# Nanobody design against a Sphingomonadales CobQ/CobB/MinD/ParA nucleotide binding domain-containing protein

Target: MAVILCHSPKGGTGTTFLAAQLALAFADRNRDVTVISTAMNDSLPLHLALPPAVTLPDLEGQAEDAVMVQGIDLRNCARAPRDPDFVPMLQDAGLLSPASERVLIIDVPSGERGLAQRLLPFASLHLCALTPAPDCVALLPQFHEELGEGALDQTLFLVNCLDETRRLARHTTAFLRELFGANLIGRVRQDESVVEALAMLQTLGRYAPSSAALADVTEIAEHVLLRLAAQAELAPQPAPAQQPQTGDIAPAGKSRAA

Starting nanobody, numbered sequentially: QVQLQESGGGLVQAGDSLRLSCAASGRTFDIHYMGWFRQAPGKEREFVAGISVGNGSAHYADFVKGRFTISRDNVKNTVYLQMNSLKPEDTAVYYCAATDEQYIVSWRSYDWYWGQGTQVTVSS

This is the structural model for those sequences.
């Protein structure tokens, strides 16, 4: 079981884009993936090339009303930031079960720090997208303080929208490499194909299979999978879980497959 | 195009099990989702179970209640519906369906390639 928290110190750093692209990369590797967006103004469907009128179900939706892209199960839980029962709901749905082989990606807006703090104890990894800009970097001390001591042991950073032709971006990225060391796991280059794919209502991989951003996200996804595998090898063997190992989401009324 | 051939229907008693098969042929490499639907006399066609070809993620209608299991053999391009604890209410024509769409927005609302259907009759 892997729970990936996507939460960043500033809006507009591409955290939802990262969540969508990682989900697609994991699905390409035949992983069973669920993505939960927690934003009111949810851009996750757009990053997955869904028609603009599509509304994602919450965790209580019926199975026949599922929204899926490339086998990725998509949910929107916009009430989660204000719902103290959200984590219990995830547990009751079996989404946090150690026996699950599902990859769960939870996308939390930068302003919803309380939700991120509540989810962090259950996260296998925390992914933090930064831009190489002074206003994003200036927020790091407060972001670190709010997540708490030890939380950064599971935090992996990446630099998004990197234009290496710009001196400030190179300088800022070099600073972040010094600051985070091995926990800066990669970068995503600025790439016009990302915006073009959105305009064409296509996934980046379908629109521009040779794009630099796609290659960069693919490398990040591989690194994330290696970190999850290494973490699983070091974990104590758990007692048998109450729930059977399944890839299924447990919507209202769904029965478990044998 | 994609062609779907169902088999395995028949007449059974309540409480019995039955396994439906659906073999896909033609341009199957573009198929992303497959599923089973059913239509009882005088009723609309309804979703029973669906599966993602890539990762094998399965979805079931609420009335299934753990009695049915969908599975896929990617080598044979065949989807199965194992139906256990059958009830007279399960009597219907069962249709295999497939789509080349990369997304699902409700299992009921897409243009599907359809099989010809196989009759399942469950007597008391």

All structures and effects on binding here are computed, not measured.

## 1. p.Asn55Ser/p.Gln102Glu

Binder Asn55 (CDR2) rests against target Asn30 and Gly71, hydrogen-bonding to the latter's backbone. Binder Gln102 (CDR3) pairs backbones with target Gln70.

Predicted affinity for the target: improved. This variant becomes the current lead.

Ser55 only grazes the target, while Glu102 keeps the backbone bond and adds a salt bridge to target Arg206. The pose shifts, and binder His59 gains a hydrogen bond to target Asp73. The charge pair plausibly helps, though neither swap is tested alone.

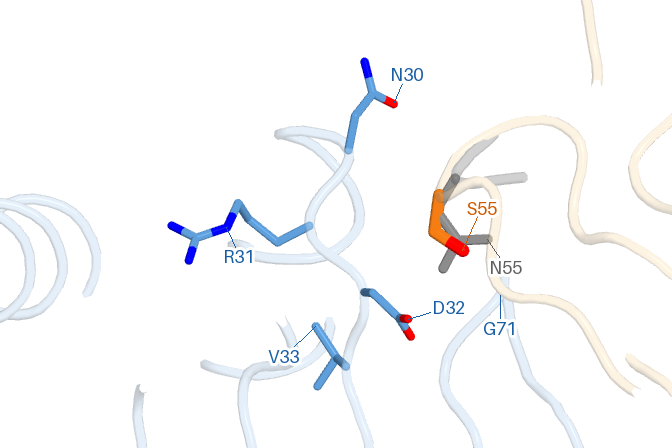
p.Asn55Ser near target Asn30, Asp32 and Gly71, with the old side chain gray, the new one orange and target residues blue. In every panel, a dashed line is a polar contact in that particular model; the text follows the consensus of the predictions, so the two can differ.

## 2. p.Gly54Pro/p.Tyr103Phe

Binder Gly54 (CDR2) brushes target Asn30. Binder Tyr103 (CDR3) lies against target Leu50, Pro51 and Val69.

Modelled affinity decreases relative to the current lead, which stays.

No reliable pose emerges, so new contacts are unknown. Proline may restrict a turn that needs glycine's flexibility, or the tyrosine hydroxyl may matter.

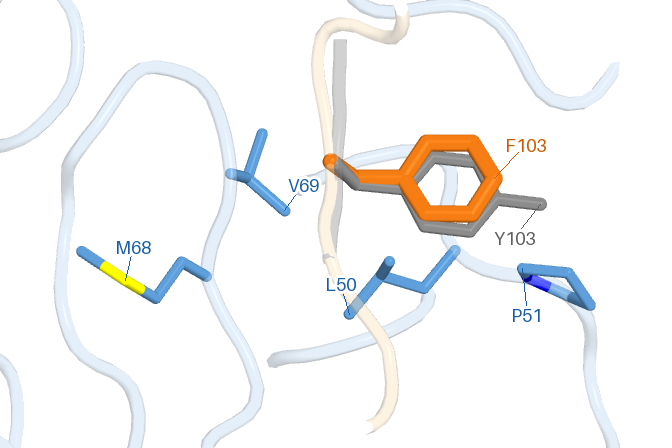
p.Tyr103Phe with target Leu50, Pro51 and Val69.

## 3. p.Tyr103Phe/p.Ile104Gln

Binder Tyr103 covers the target's Leu50/Pro51/Val69 patch, and binder Ile104 pairs backbones with target Met68.

Introducing these swaps greatly lowers predicted affinity, and both are dropped.

The binder's placement becomes uncertain. Glutamine can make the same backbone bond, but may suit a strand-like segment beside methionine less well than nonpolar, branched isoleucine. Phe103 could share the blame.

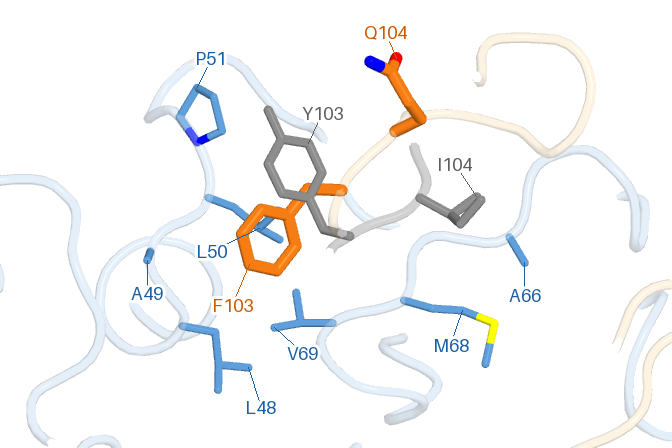
p.Tyr103Phe/p.Ile104Gln with target Leu50, Pro51, Met68 and Val69.

## 4. p.Ser55Asn/p.Glu102Gln/p.Ile104Val/p.Ser109Asp

Binder Ser55 skims target residues 30–32 and Gly71, Glu102 bonds to target Gln70 and Arg206, and Ile104 to target Met68. Binder Ser109 (CDR3) has no stable contact.

Computed affinity for the target: worsened. The current lead stands.

There is no dependable pose. Two swaps undo variant 1 and remove the charge facing target Arg206, a possible cause that cannot be separated from the other changes.

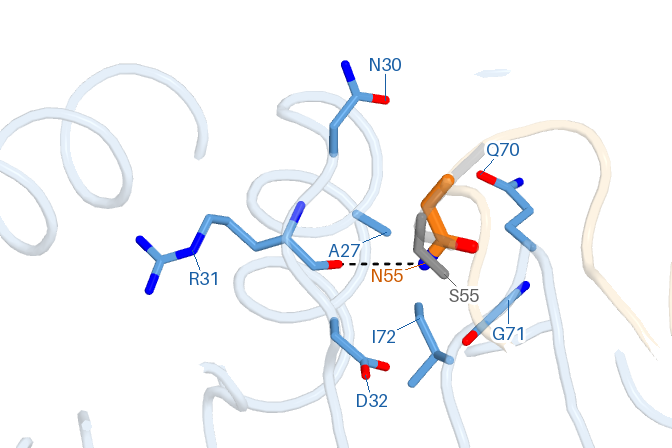
p.Ser55Asn with target Asn30, Arg31, Asp32 and Gly71.

## 5. p.Glu102Arg/p.Tyr103Lys

Binder Glu102 forms the salt bridge with target Arg206, and binder Tyr103 sits on target Leu50, Pro51 and Val69.

Predicted affinity falls far below that of the current lead, which is kept.

The complex has no trustworthy arrangement. Arg102 would probably repel the target's arginine, and Lys103 would put a charge on a hydrophobic patch.

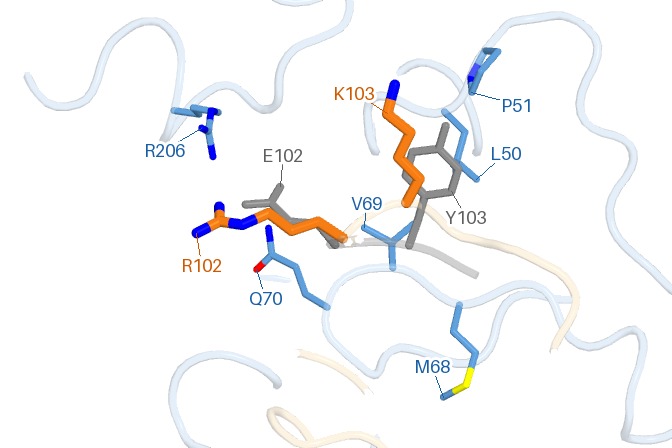
p.Glu102Arg/p.Tyr103Lys with target Leu50, Pro51, Val69 and Arg206.

## 6. p.Tyr33Ile/p.Tyr103Gly/p.Ile104Val/p.Arg108Lys

Binder Tyr33 (CDR1) contacts target Met68 and Gly71 and hydrogen-bonds to the target's Gln70 and Gly71 backbone. In CDR3, Tyr103 covers the hydrophobic patch, Ile104 bonds to target Met68, and Arg108 forms salt bridges with target Glu64 and Asp65.

Introducing this set sharply lowers expected affinity, so it is discarded.

No pose is well supported. Losing two aromatic rings probably costs packing, and lysine may bridge two acids less readily than arginine.

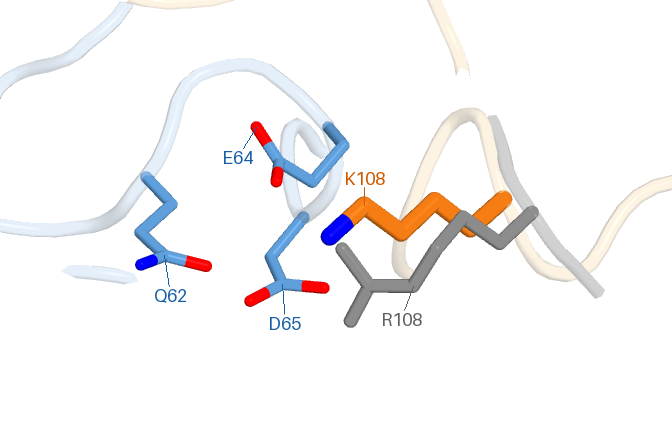
p.Arg108Lys with target Glu64 and Asp65.

## 7. p.Ser52Ala/p.Glu101Gln/p.Ser109Asp/p.Tyr110Ser

Binder Ser52 (CDR2) grazes target Gly71. Glu101, Ser109 and Tyr110, all in CDR3, make no lasting contact.

Predicted affinity for the target: improved. All four swaps enter the current lead.

Ala52 lightly touches target Met68 and Gly71, and Gln101 stays free. Asp109 and Ser110 just reach Arg256 and Ser255, respectively, in the target's C-terminal tail. The pose shifts, and binder Trp114 gains a hydrogen bond to target Ser255. These mostly faint contacts do not clearly explain the gain.

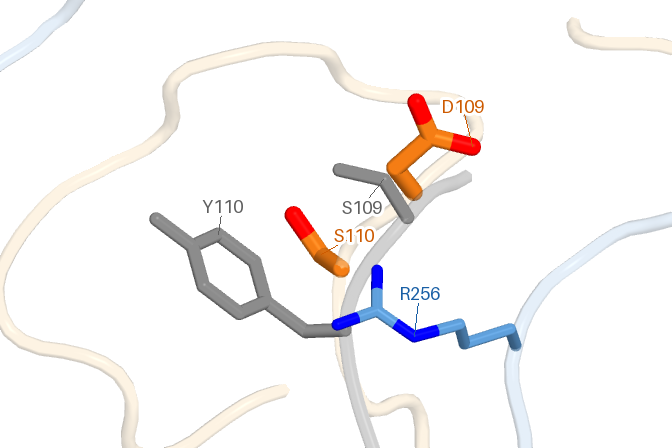
p.Ser109Asp/p.Tyr110Ser with target Arg256.

## 8. p.Tyr103Lys/p.Asp109Pro

Binder Tyr103 still lies on target Leu50, Pro51 and Val69, while binder Asp109 brushes target Arg256.

Modelled affinity decreases steeply relative to the current lead, and neither swap is kept.

The binder finds no clear position. This second loss with Lys103 suggests that charge suits the patch poorly, although proline could also distort CDR3.

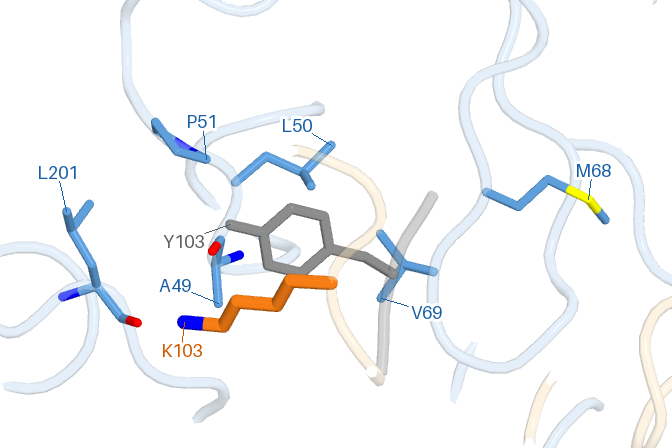
p.Tyr103Lys with target Leu50, Pro51 and Val69.

## 9. p.Gly54Tyr/p.Asp100Asn/p.Ser106Leu/p.Asp109Ser

Binder Gly54 and Asp109 skim target Asn30 and Arg256, respectively. In CDR3, Asp100 forms a salt bridge with target Lys254, and Ser106 hydrogen-bonds to the backbone of target Glu64.

Introducing these swaps lowers predicted affinity by a wide margin. The current lead is unchanged.

Without a credible pose, the cause is open. Leu106 has no hydroxyl to offer, Asn100 lacks the charge, and Tyr54 may crowd CDR2.

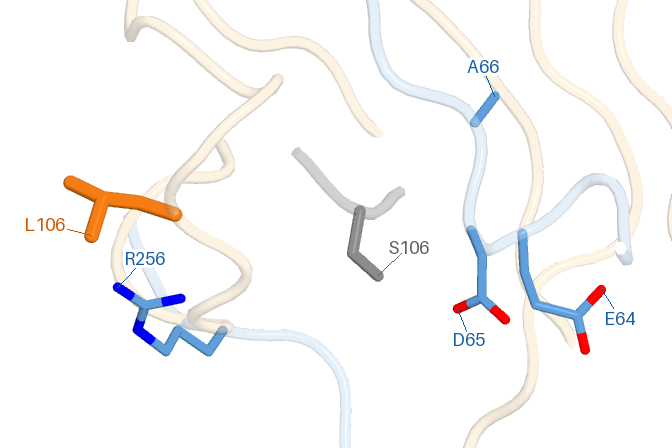
p.Ser106Leu with target Glu64, Asp65 and Ala66.

## 10. p.Tyr33Gln/p.Ser110Phe/p.Asp111Asn/p.Tyr113Trp

Binder Tyr33 holds target Met68, Gln70 and Gly71. In CDR3, Ser110 grazes target Ser255, while Asp111 and Tyr113 lean on target Lys254.

Computed affinity for the target: much worsened. Nothing carries forward.

The pose is unresolved. As in variant 6, removing Tyr33 may sacrifice its combination of ring packing and hydrogen bonding, but other swaps confound both cases.

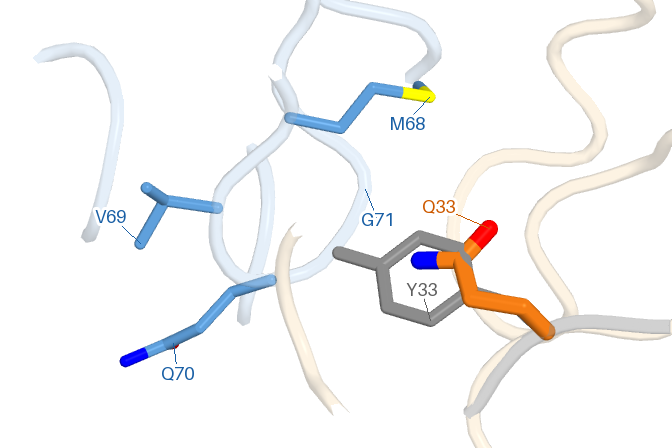
p.Tyr33Gln with target Met68, Gln70 and Gly71.

## 11. p.Ser106Pro/p.Trp112Tyr

Binder Ser106 bonds to the backbone of target Glu64, and binder Trp112 (CDR3) pairs backbones with target Ser255.

Predicted affinity drops far below the current lead's, and the pair is set aside.

No convincing pose forms. Proline lacks both a hydroxyl and a backbone NH, so it probably fits poorly along this stretch of target backbone. Tyr112's share is unknown.

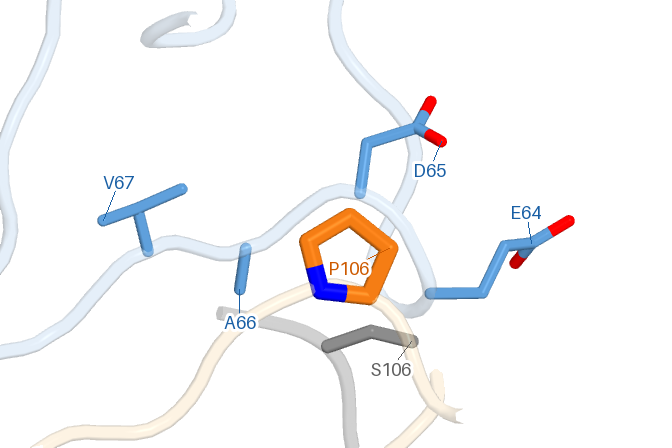
p.Ser106Pro with target Glu64, Asp65 and Ala66.

## 12. p.Asp30Ser/p.Tyr103Trp

Binder Asp30 (CDR1) has no consistent contact. Binder Tyr103 rests on target Leu50, Pro51 and Val69.

Introducing both swaps raises predicted affinity, making this the current lead.

Ser30 remains free, and Trp103 covers the same three residues. As the pose shifts, binder Ile104 gains packing against target Met68, and binder Trp114 loses its bond to target Ser255. The larger ring may fill the patch better while retaining a hydrogen-bond donor, unlike phenylalanine, though Ser30 could also contribute.

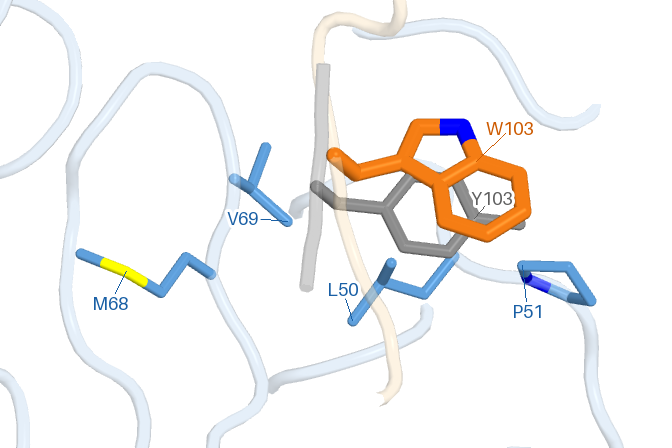
p.Tyr103Trp with target Leu50, Pro51 and Val69.

## 13. p.Ile104Val/p.Val105Ala

Binder Ile104 both packs against target Met68 and bonds to its backbone. Binder Val105 (CDR3) contacts target Val54.

Modelled affinity for the target: worsened. The current lead holds.

Val104 keeps the backbone bond but loses the packing, while Ala105 still touches target Val54. Both side chains shrink, probably burying less nonpolar surface.

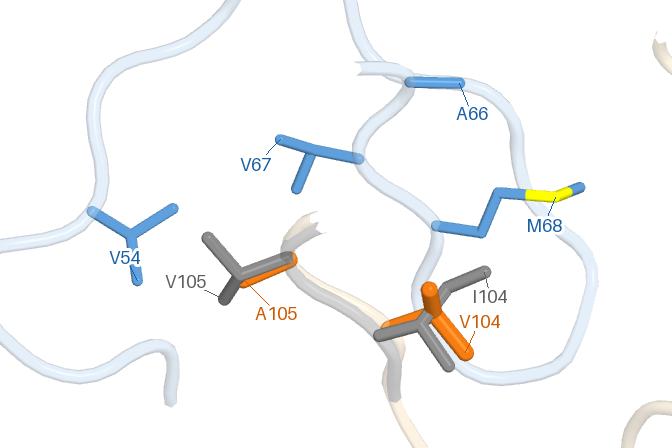
p.Ile104Val/p.Val105Ala with target Val54, Val67 and Met68.

## 14. p.Val105Tyr/p.Ser106Asn

Binder Val105 sits against target Val54, and binder Ser106 hydrogen-bonds to the backbone of target Glu64.

Predicted affinity decreases greatly relative to the current lead, which is retained.

Tyr105 reaches target Pro51 as well as Val54, but binder Trp103 loses target Pro51 and binder Ile104 loses its packing on target Met68. Asn106 only brushes target residues 64–66, without the hydrogen bond. The bulkier pair seems to dislodge its neighbours.

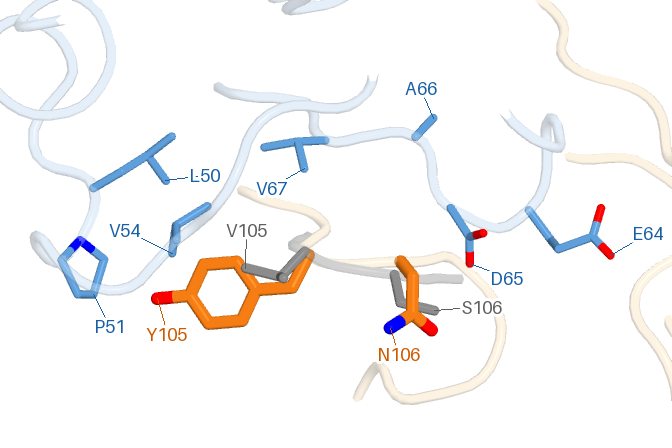
p.Val105Tyr/p.Ser106Asn with target Pro51, Val54 and Glu64.

## What the target wants from a binder

The best design is variant 12, which also carries the swaps of variants 1 and 7: QVQLQESGGGLVQAGDSLRLSCAASGRTFSIHYMGWFRQAPGKEREFVAGIAVGSGSAHYADFVKGRFTISRDNVKNTVYLQMNSLKPEDTAVYYCAATDQEWIVSWRDSDWYWGQGTQVTVSS

Its predicted binding is far better than the start's, with moderate confidence in the interface.

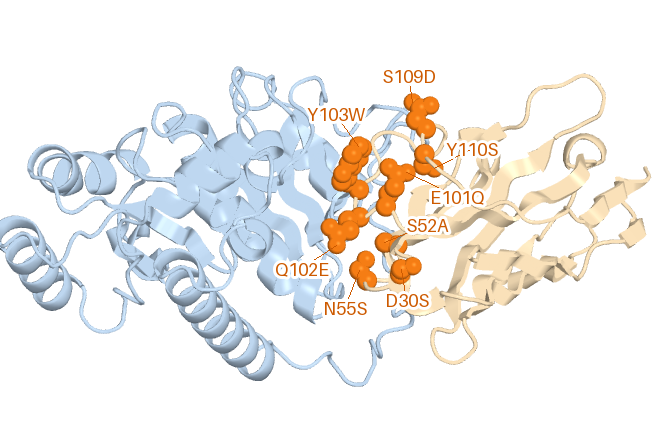
The final complex, with the target pale blue, the binder pale orange and side chains that differ from the start as orange spheres.

The predictions favor a CDR3 that runs along target residues 64–70, bonding through the backbone at binder positions 102, 104 and 107. Its side chains match the local chemistry: acidic Glu102 for target Arg206, a large aromatic Trp103 for target Leu50, Pro51 and Val69, and basic Arg108 for target Glu64 and Asp65. Between them, the preferred residues are mid-sized, nonpolar Ile104 and Val105, then small, hydrogen-bonding Ser106.

Binder Tyr33, His59 and Trp107 surround target Met68, with Tyr33 also bonding to the target backbone and His59 to target Asp73. Binder Phe47 and Trp107 rest on target Glu64, and binder Ser57 bonds to target Asp32. Contacts with the target's tail come and go, and look less dependable.

The predictions disfavor positive charge at binder positions 102 and 103, shrinking 104 and 105, bulk at 105 and 106, and replacing Tyr33, Gly54 or Ser106. Every variant combines swaps, so these single-position preferences remain inferences.